# Building a nanobody surface for ORF133: mutations across CDR1, CDR2 and CDR3

## The site and its chemical problem

The target is ORF133, and the binder is a nanobody of 120 residues. Their contact surface mixes several chemistries. Target residues P33, I36, I39, I47 and V54 offer greasy surface, and C37, C38 and C40 sit in a loop beside them. S34 and exposed backbone ask for hydrogen bonds, while K9 and R87 bring positive charge close to the negative charge of E89. A binder must cover the greasy parts without burying unpaired polar groups or placing like charges together.

Everything here, structures and outcomes alike, was computed from predicted interfaces; nothing has been measured.

Numbers run sequentially along each chain, not by an antibody scheme.

Target sequence: MKKHEVKDKRRLVKKNGTKVTVINKNDKRITSPSRICCICGEQLSKINYSNGTVLAKEDHIHIQYGSLVYLDMCKNVSNCYKNLKERGELDE

Starting nanobody: EVQLVESGGGLVQAGGSLRLSCAASGFISRIKTTTWYRQAPGKEREWVAAIYSDGSTYYADSVKGRFTISRDNSKNTVYLQMNSLKPEDTAVYYCNVNARTEDGLYVQYWGQGTQVTVSS

Backbone model:
Amino acid sequence: MKKHEVKDKRRLVKKNGTKVTVINKNDKRITSPSRICCICGEQLSKINYSNGTVLAKEDHIHIQYGSLVYLDMCKNVSNCYKNLKERGELDE
Amino acid sequence: EVQLVESGGGLVQAGGSLRLSCAASGFISRIKTTTWYRQAPGKEREWVAAIYSDGSTYYADSVKGRFTISRDNSKNTVYLQMNSLKPEDTAVYYCNVNARTEDGLYVQYWGQGTQVTVSS
Repeated sequence: MKKHEVKDKRRLVKKNGTKVTVINKNDKRITSPSRICCICGEQLSKINYSNGTVLAKEDHIHIQYGSLVYLDMCKNVSNCYKNLKERGELDE
Repeated sequence: EVQLVESGGGLVQAGGSLRLSCAASGFISRIKTTTWYRQAPGKEREWVAAIYSDGSTYYADSVKGRFTISRDNSKNTVYLQMNSLKPEDTAVYYCNVNARTEDGLYVQYWGQGTQVTVSS
């Protein structure tokens, strides 16, 4: 995936969303251990070993994408580039 | 279009066992996470067990030691083995899968749920 394609996909997801919520790293109000970035596949939530609760692993945005559909996305596009590059999925 | 179908629910006596299945159909690639959730009447939906793409598994404290999540990649199916069932396990169980779509996005898919009822 090329960098401009990453930007275009992120823009399209944000445009088609109806409500966007910013989630900061370590936010404990989230309850889903299954949050991943819809662009790069990076895990955005994790389980806290000490008490079994869920928290935000990374800064991300939580997007309502329909009445029953939610998507998550890395807050910064640079995190998407980094993650895709580490996996060999980012073209120069 | 990806579709998830849960099965294996039913009525069981306390102390019994059930095995839930979550089978995926359609185009599925790069499954990252599968999570079982449950929702009892009048309560919020809660996560129960998760299996990540690296094979690591996690359980809510209320089911740890009694429930086991597993995956059969050859069948695109995730299982939840539920042993030593208690009446408080009564709920609708949902599977949730994060997977890559044909258009290259990672999306959450939800099943319609399967009822588990544990009688005392």

In the starting model, binder CDR1 and CDR2 lay over P33, I36, I47 and Y49, with framework W47 beside them. CDR3 reached K9, S34 and the cysteine loop, largely through Y106. Each candidate below was built on the running best at that point.

## L105P

This CDR3 mutation was predicted to bind worse than the starting design, which stayed the running best. L105 had packed against target I39. With P105 the model found no trustworthy placement, so there are no new contacts to compare. Proline's stiff ring may suit this loop poorly.

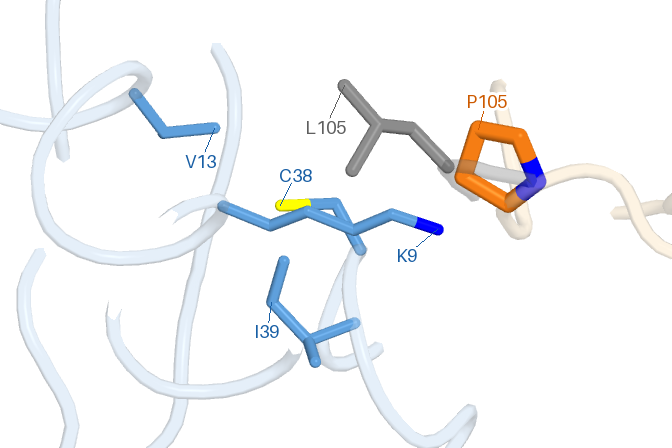
Close-up of L105P near target residues K9, V13, C38 and I39, with the old side chain gray, the new one orange and the target blue. Throughout, dashed lines are the polar contacts of just the one model drawn; some don't hold up in repeat predictions, and the text doesn't count them.

## T33G and Y106K

Together, these CDR1 and CDR3 mutations were predicted to bind far worse, and the starting design was kept. T33 had made only slight contact with target S34. Y106 had covered I36, C38, C40 and G41, and its backbone had paired with that of C38. The candidate gave no reliable pose. Lysine's charge is probably a poor match for the greasy surface under Y106, though T33G changed too.

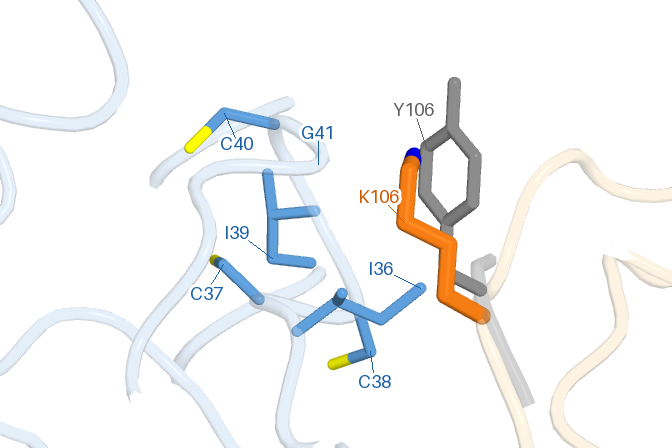
Close-up of Y106K beside target residues I36 to G41.

## Y52G and Y58T

This CDR2 pair was also predicted to bind far worse, leaving the starting design in place. Y52 had hydrogen-bonded to the backbone of target P33 and packed on Q43; Y58 had packed on I47 and Y49. Again the model could not place the candidate with confidence. Losing two aromatic rings at once likely stripped away much of the CDR2 contact, but the pair cannot show which loss mattered more.

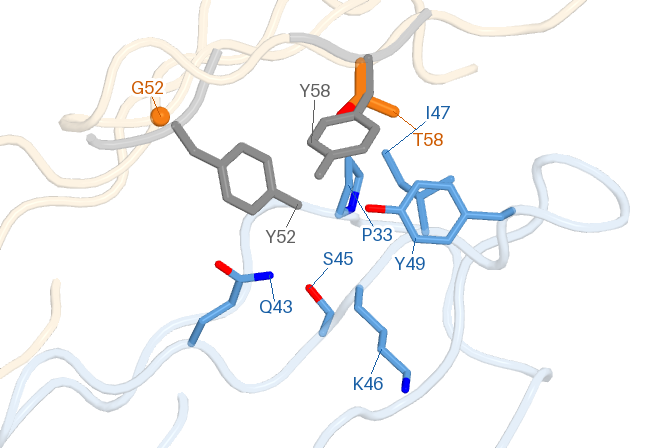
Y52G and Y58T, laid onto the earlier design's pose, near target residues P33, Q43, S45, K46, I47 and Y49.

## Y52F

Removing only the hydroxyl of Y52 was predicted to leave binding about the same, and the starting design remained the running best. F52 lost the hydrogen bond to the backbone of P33, kept its packing on target Q43 and added I47. The extra packing may have offset the lost hydrogen bond.

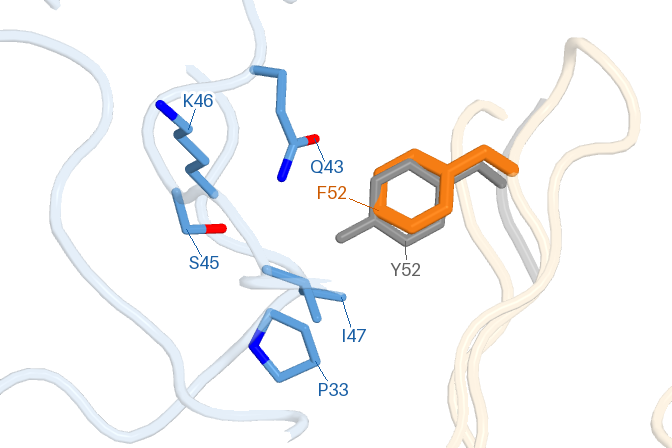
Close-up of Y52F near target residues P33, Q43, S45, K46 and I47.

## K32M

This CDR1 mutation was predicted to bind better and became the new running best. K32 had packed on target I36 but sat close to R87, which carries the same charge. M32 touched I36 only lightly, and the salt bridge from binder R30 to E89 disappeared. Relief from the repulsion with R87 is a plausible reason for the gain, since the direct contacts did not grow.

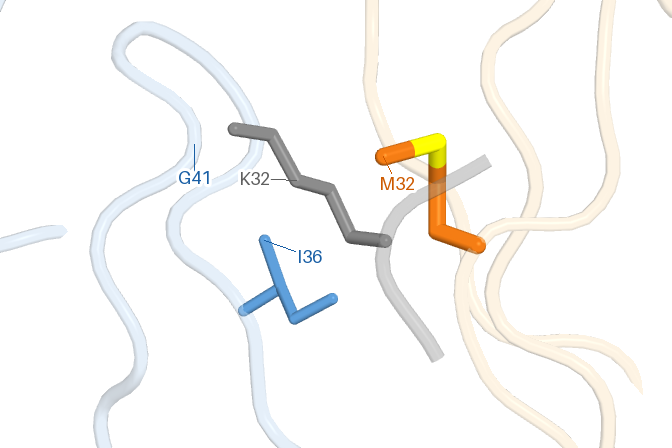
Close-up of K32M near target residues I36 and G41.

## Y106V and Q108V

Made with K32M in place, this CDR3 pair was predicted to bind far worse and was not carried forward. V106 kept the backbone pairing with target C38 and some packing on I36 and C38, but lost C37 and G41. At the other position, Q108 had packed on Y70 and paired with its backbone; V108 only brushed it. Valine is smaller than tyrosine and cannot hydrogen-bond through its side chain as glutamine can, so both changes may have contributed.

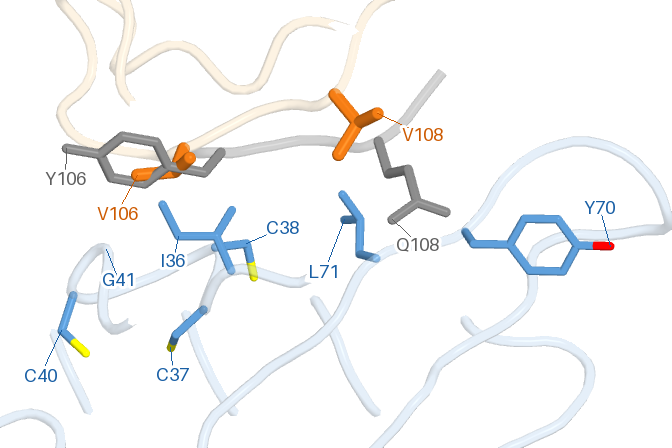
Close-up of Y106V and Q108V near target residues I36, C37, C38, C40, G41, Y70 and L71.

## L105W

Tryptophan at this CDR3 position was predicted to bind better, and the mutation joined K32M in the running best. L105 had made only light contact with target V13, C38 and I39. W105 packed on all three and also on K9 and L12. Its larger aromatic surface probably explains the gain, even though binder T33 and T35 lost their packing on S34 and P33.

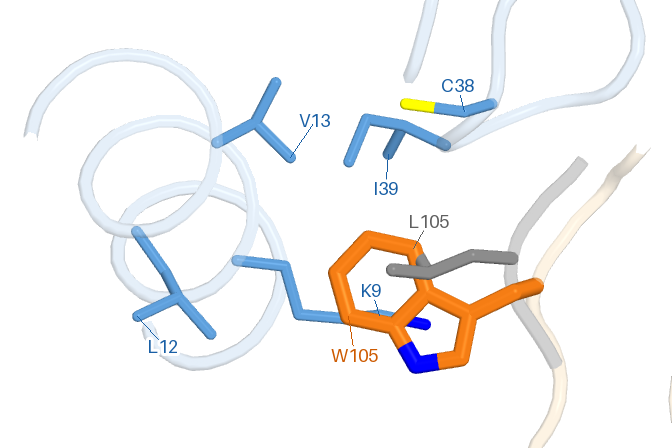
Close-up of L105W near target residues K9, L12, V13, C38 and I39.

## Y58F and G104P

This pair, in CDR2 and CDR3, was predicted to bind far worse, so the running best did not change. F58 held the same packing on target I47 and Y49 as Y58 had. At 104, the glycine's backbone hydrogen bond to K9 was lost, and P104 made only glancing contacts. The contacts point towards proline, which restricts the backbone, as the likelier cause, but the two mutations were not separated here.

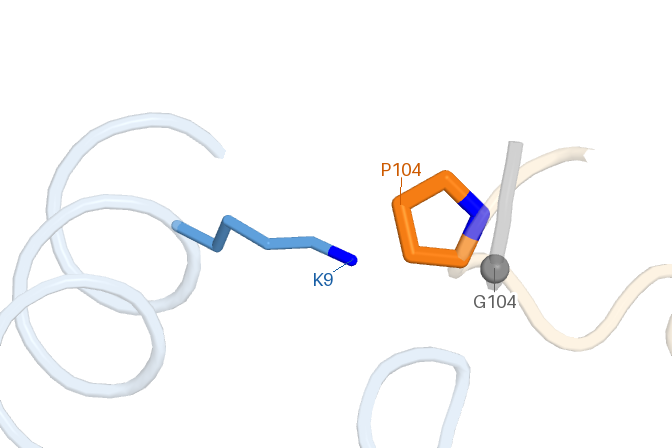
Close-up of G104P near target residue K9.

## Q108E

Exchanging this CDR3 glutamine for glutamate was predicted to make little difference to binding, and Q108 was retained. Q108 had packed on target S34 and hydrogen-bonded to its backbone; E108 hydrogen-bonded to S34 instead. Both side chains are polar and similar in size, which may be why the change was tolerated.

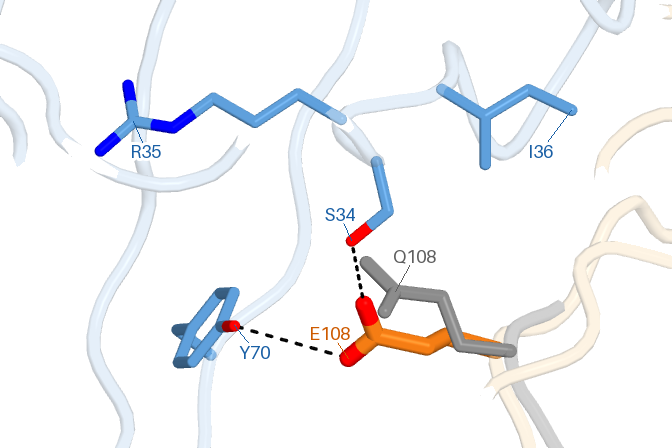
Close-up of Q108E near target residues S34, R35, I36 and Y70.

## T35V and Y58F

This pair, in CDR1 and CDR2, was predicted to bind better, and both mutations entered the running best. T35 had only grazed target P33 and S34, whereas V35 packed on both. F58 kept the contacts of Y58 with I47 and Y49. Valine's greasier side chain probably suits P33, but the pair alone cannot assign the credit.

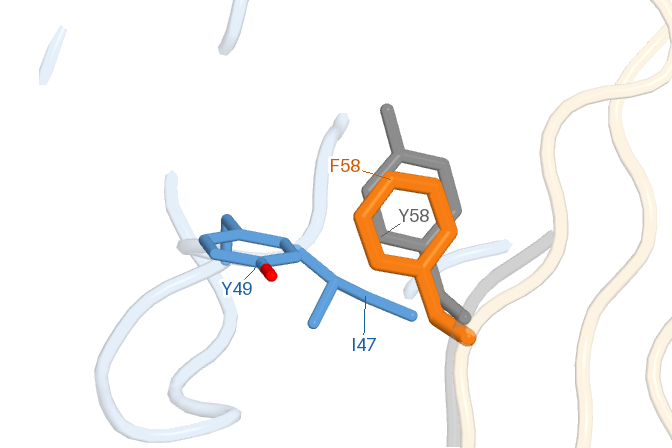
Close-up of Y58F near target residues I47 and Y49.

## D54N and Q108E

With D54N added in CDR2, Q108E was again predicted to bind about the same, and neither mutation was kept. Residue 54 had no steady target contact before or after. E108 touched S34 only lightly, losing hydrogen bonds that Q108 had made there, while binder T33 gained packing on S34. Small gains and losses may have cancelled.

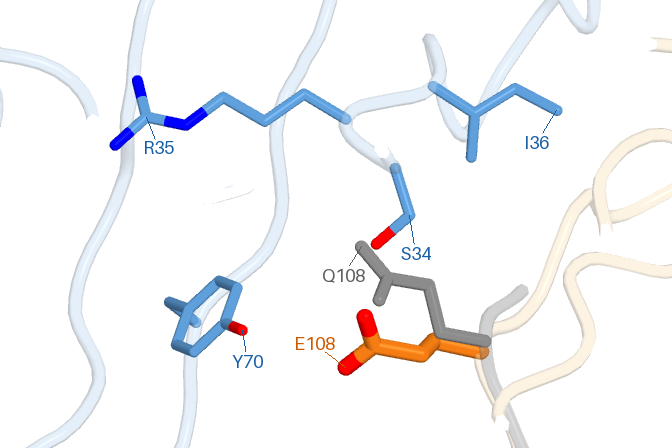
Close-up of Q108E near target residues S34, R35, I36 and Y70.

## I28T and A50V

These CDR1 and CDR2 mutations were predicted to bind better together, and both were carried forward. Residue 28 had no steady target contact in either version. A50 had lightly touched target I47; V50 lightly touched P33 as well, and Y52 now packed on P33. The added greasy bulk at 50 may have helped, but I28T was never separated from it.

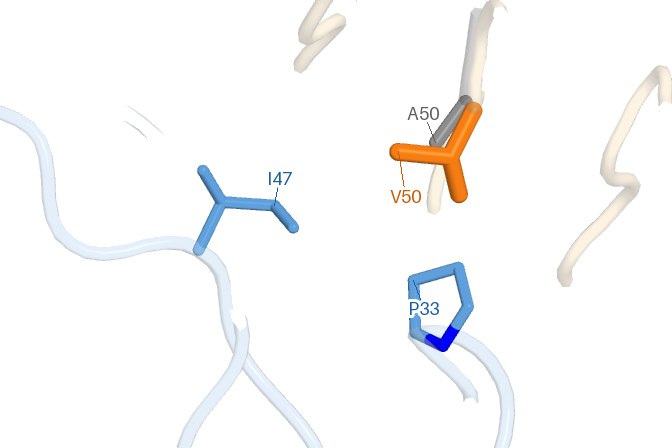
Close-up of A50V near target residues P33 and I47.

## Y106S

Serine at this CDR3 position was predicted to bind worse, and Y106 stayed. In the running best, Y106 packed on target I36, C38, I39, C40 and G41 and hydrogen-bonded to E89. S106 kept the backbone pairing with C38 and gained a hydrogen bond to the backbone of G41, but packed only on C38. It is probably too small to cover this surface.

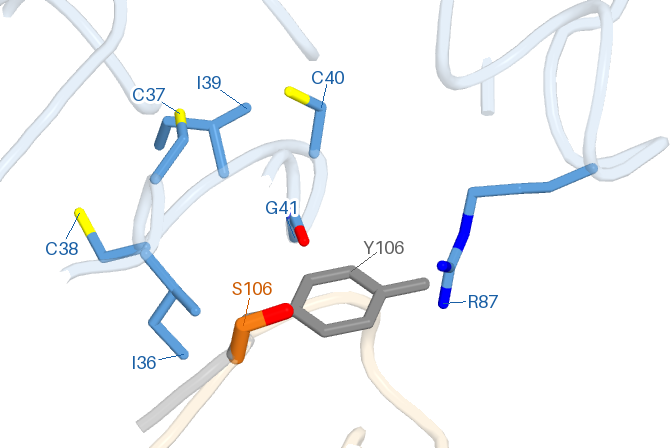
Close-up of Y106S near target residues I36 to G41 and R87.

## Y52I and G104S

This pair, in CDR2 and CDR3, was predicted to bind far worse, and the running best held. Y52 had packed on target P33 and Q43 and hydrogen-bonded to the backbone of P33; I52 made no steady contact. S104 preserved the backbone hydrogen bond to K9. The visible loss is therefore at 52, where isoleucine offers neither a ring nor a hydroxyl, though G104S may have played a part.

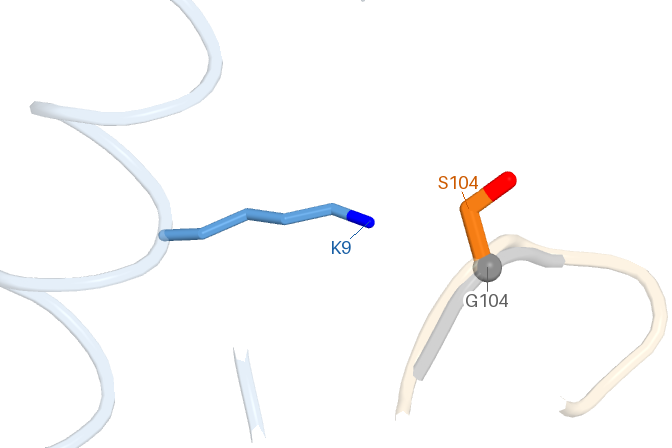
Close-up of G104S near target residue K9.

## F58Y

Restoring the original CDR2 tyrosine was predicted to leave binding about the same, and F58 was kept. F58 packed on target I47, and Y58 packed on both I47 and Y49. The hydroxyl seems to matter little here, which hints that T35V supplied more of the earlier gain made alongside Y58F.

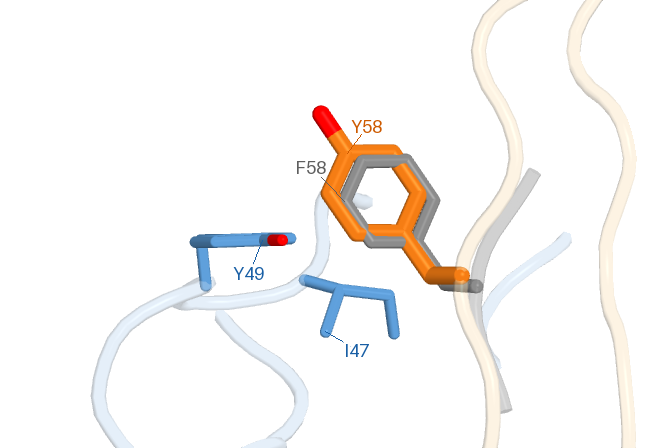
Close-up of F58Y near target residues I47 and Y49.

## M32L and W105L

This pair, in CDR1 and CDR3, was predicted to bind worse and was dropped. M32 had packed on target I36, which L32 barely reached. W105 had packed on K9, V13, C38 and I39, while L105 only skimmed C38 and I39. Less greasy contact at both positions fits the result, without dividing the blame.

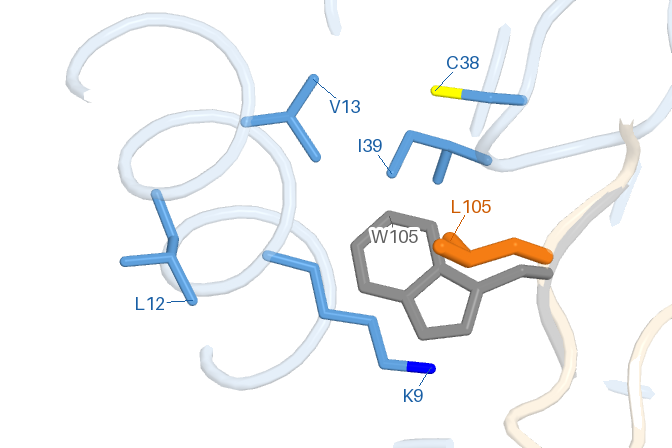
Close-up of W105L near target residues K9, L12, V13, C38 and I39.

## G104R

A long charged side chain at this CDR3 position was predicted to bind about the same, so G104 remained. R104 kept the backbone hydrogen bond to target K9 and packed on M1. The contacts do not show why this extra packing brought no predicted gain.

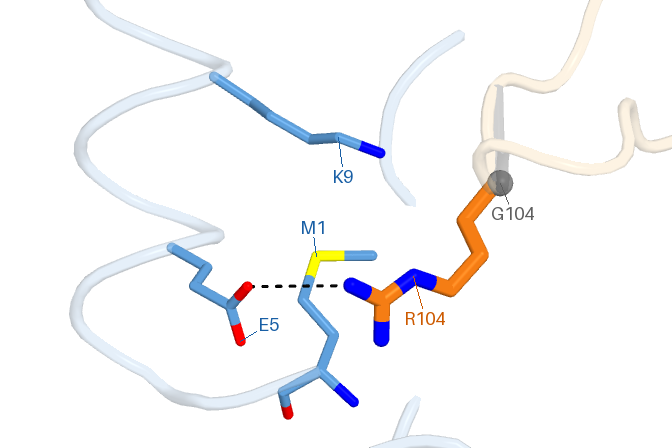
Close-up of G104R near target residues M1, E5 and K9.

## R100Y and Y106F

These two CDR3 mutations were predicted to bind worse, and neither was kept. R100 had formed a salt bridge with target E89; Y100 made no steady contact. F106 preserved the packing and backbone pairing of Y106 but lost its hydrogen bond to E89. Both changes took polar partners from E89, a likely reason for the drop, though their shares are unknown.

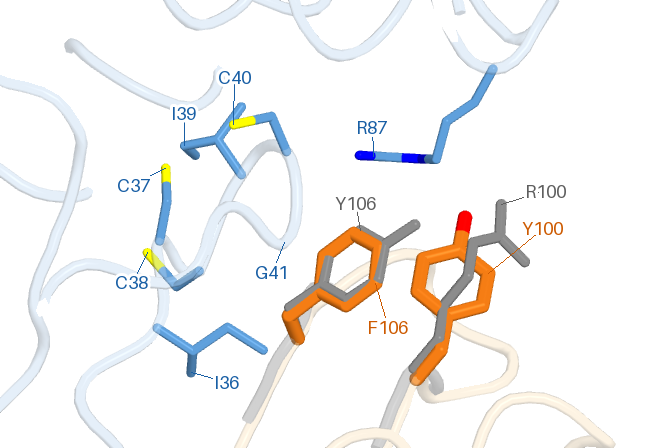
Close-up of Y106F and R100Y near target residues I36 to G41 and R87.

## Y106A

Alanine here was predicted to bind worse, and the running best stood. A106 kept the backbone pairing with target C38 but packed on that residue alone, losing I36, I39, C40, G41 and the hydrogen bond to E89. As with serine, the side chain is probably too small.

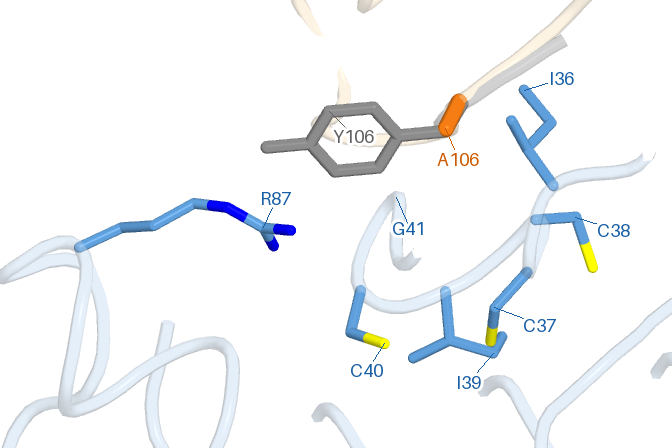
Close-up of Y106A near target residues I36 to G41 and R87.

## The final design

The overall best carries I28T, K32M, T35V, A50V, Y58F and L105W, and is predicted to bind far better than the starting nanobody.

Final nanobody: EVQLVESGGGLVQAGGSLRLSCAASGFTSRIMTTVWYRQAPGKEREWVAVIYSDGSTFYADSVKGRFTISRDNSKNTVYLQMNSLKPEDTAVYYCNVNARTEDGWYVQYWGQGTQVTVSS

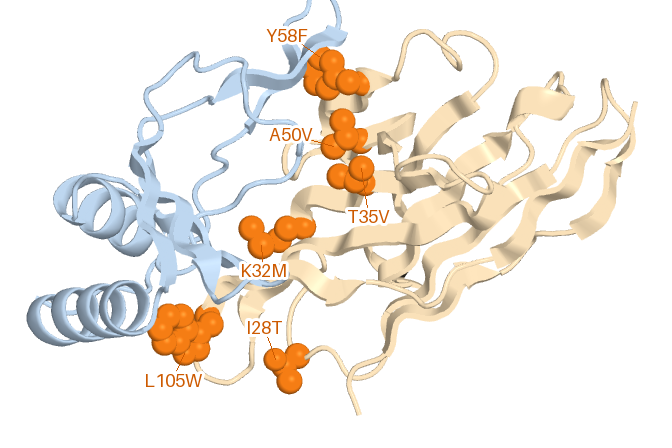
The whole final complex, with the target pale blue, the binder pale orange and the side chains that differ from the start shown as orange spheres.

## What this target wants from a binder

The predictions favor a large aromatic at binder position 106, over target I36 to G41. Lysine, valine, serine and alanine all fared worse there, although lysine and valine were tried alongside other mutations. Tyrosine also reaches E89; whether phenylalanine would suffice is open, because it was tested only with the loss of R100.

At 105, tryptophan is favored over leucine for covering K9, V13, C38 and I39, and proline looks unsuitable. At 104, the backbone hydrogen bond to K9 seems worth protecting: arginine kept it and was tolerated, while proline lost it in a paired candidate that did far worse.

CDR2 appears to want an aromatic ring at 52, where phenylalanine matched tyrosine; glycine and isoleucine appeared only in poor pairs. At 58, phenylalanine and tyrosine look interchangeable against I47. In CDR1, an uncharged, greasy residue is favored at 32, away from the positive charge of R87, and valine at 35 probably helps against P33. Position 108 accepts glutamine or glutamate near S34, while valine is doubtful.

The benefit of I28T with A50V remains shared. W47, N96 and N98 also contact the target in the final model but were never varied, so their importance is untested.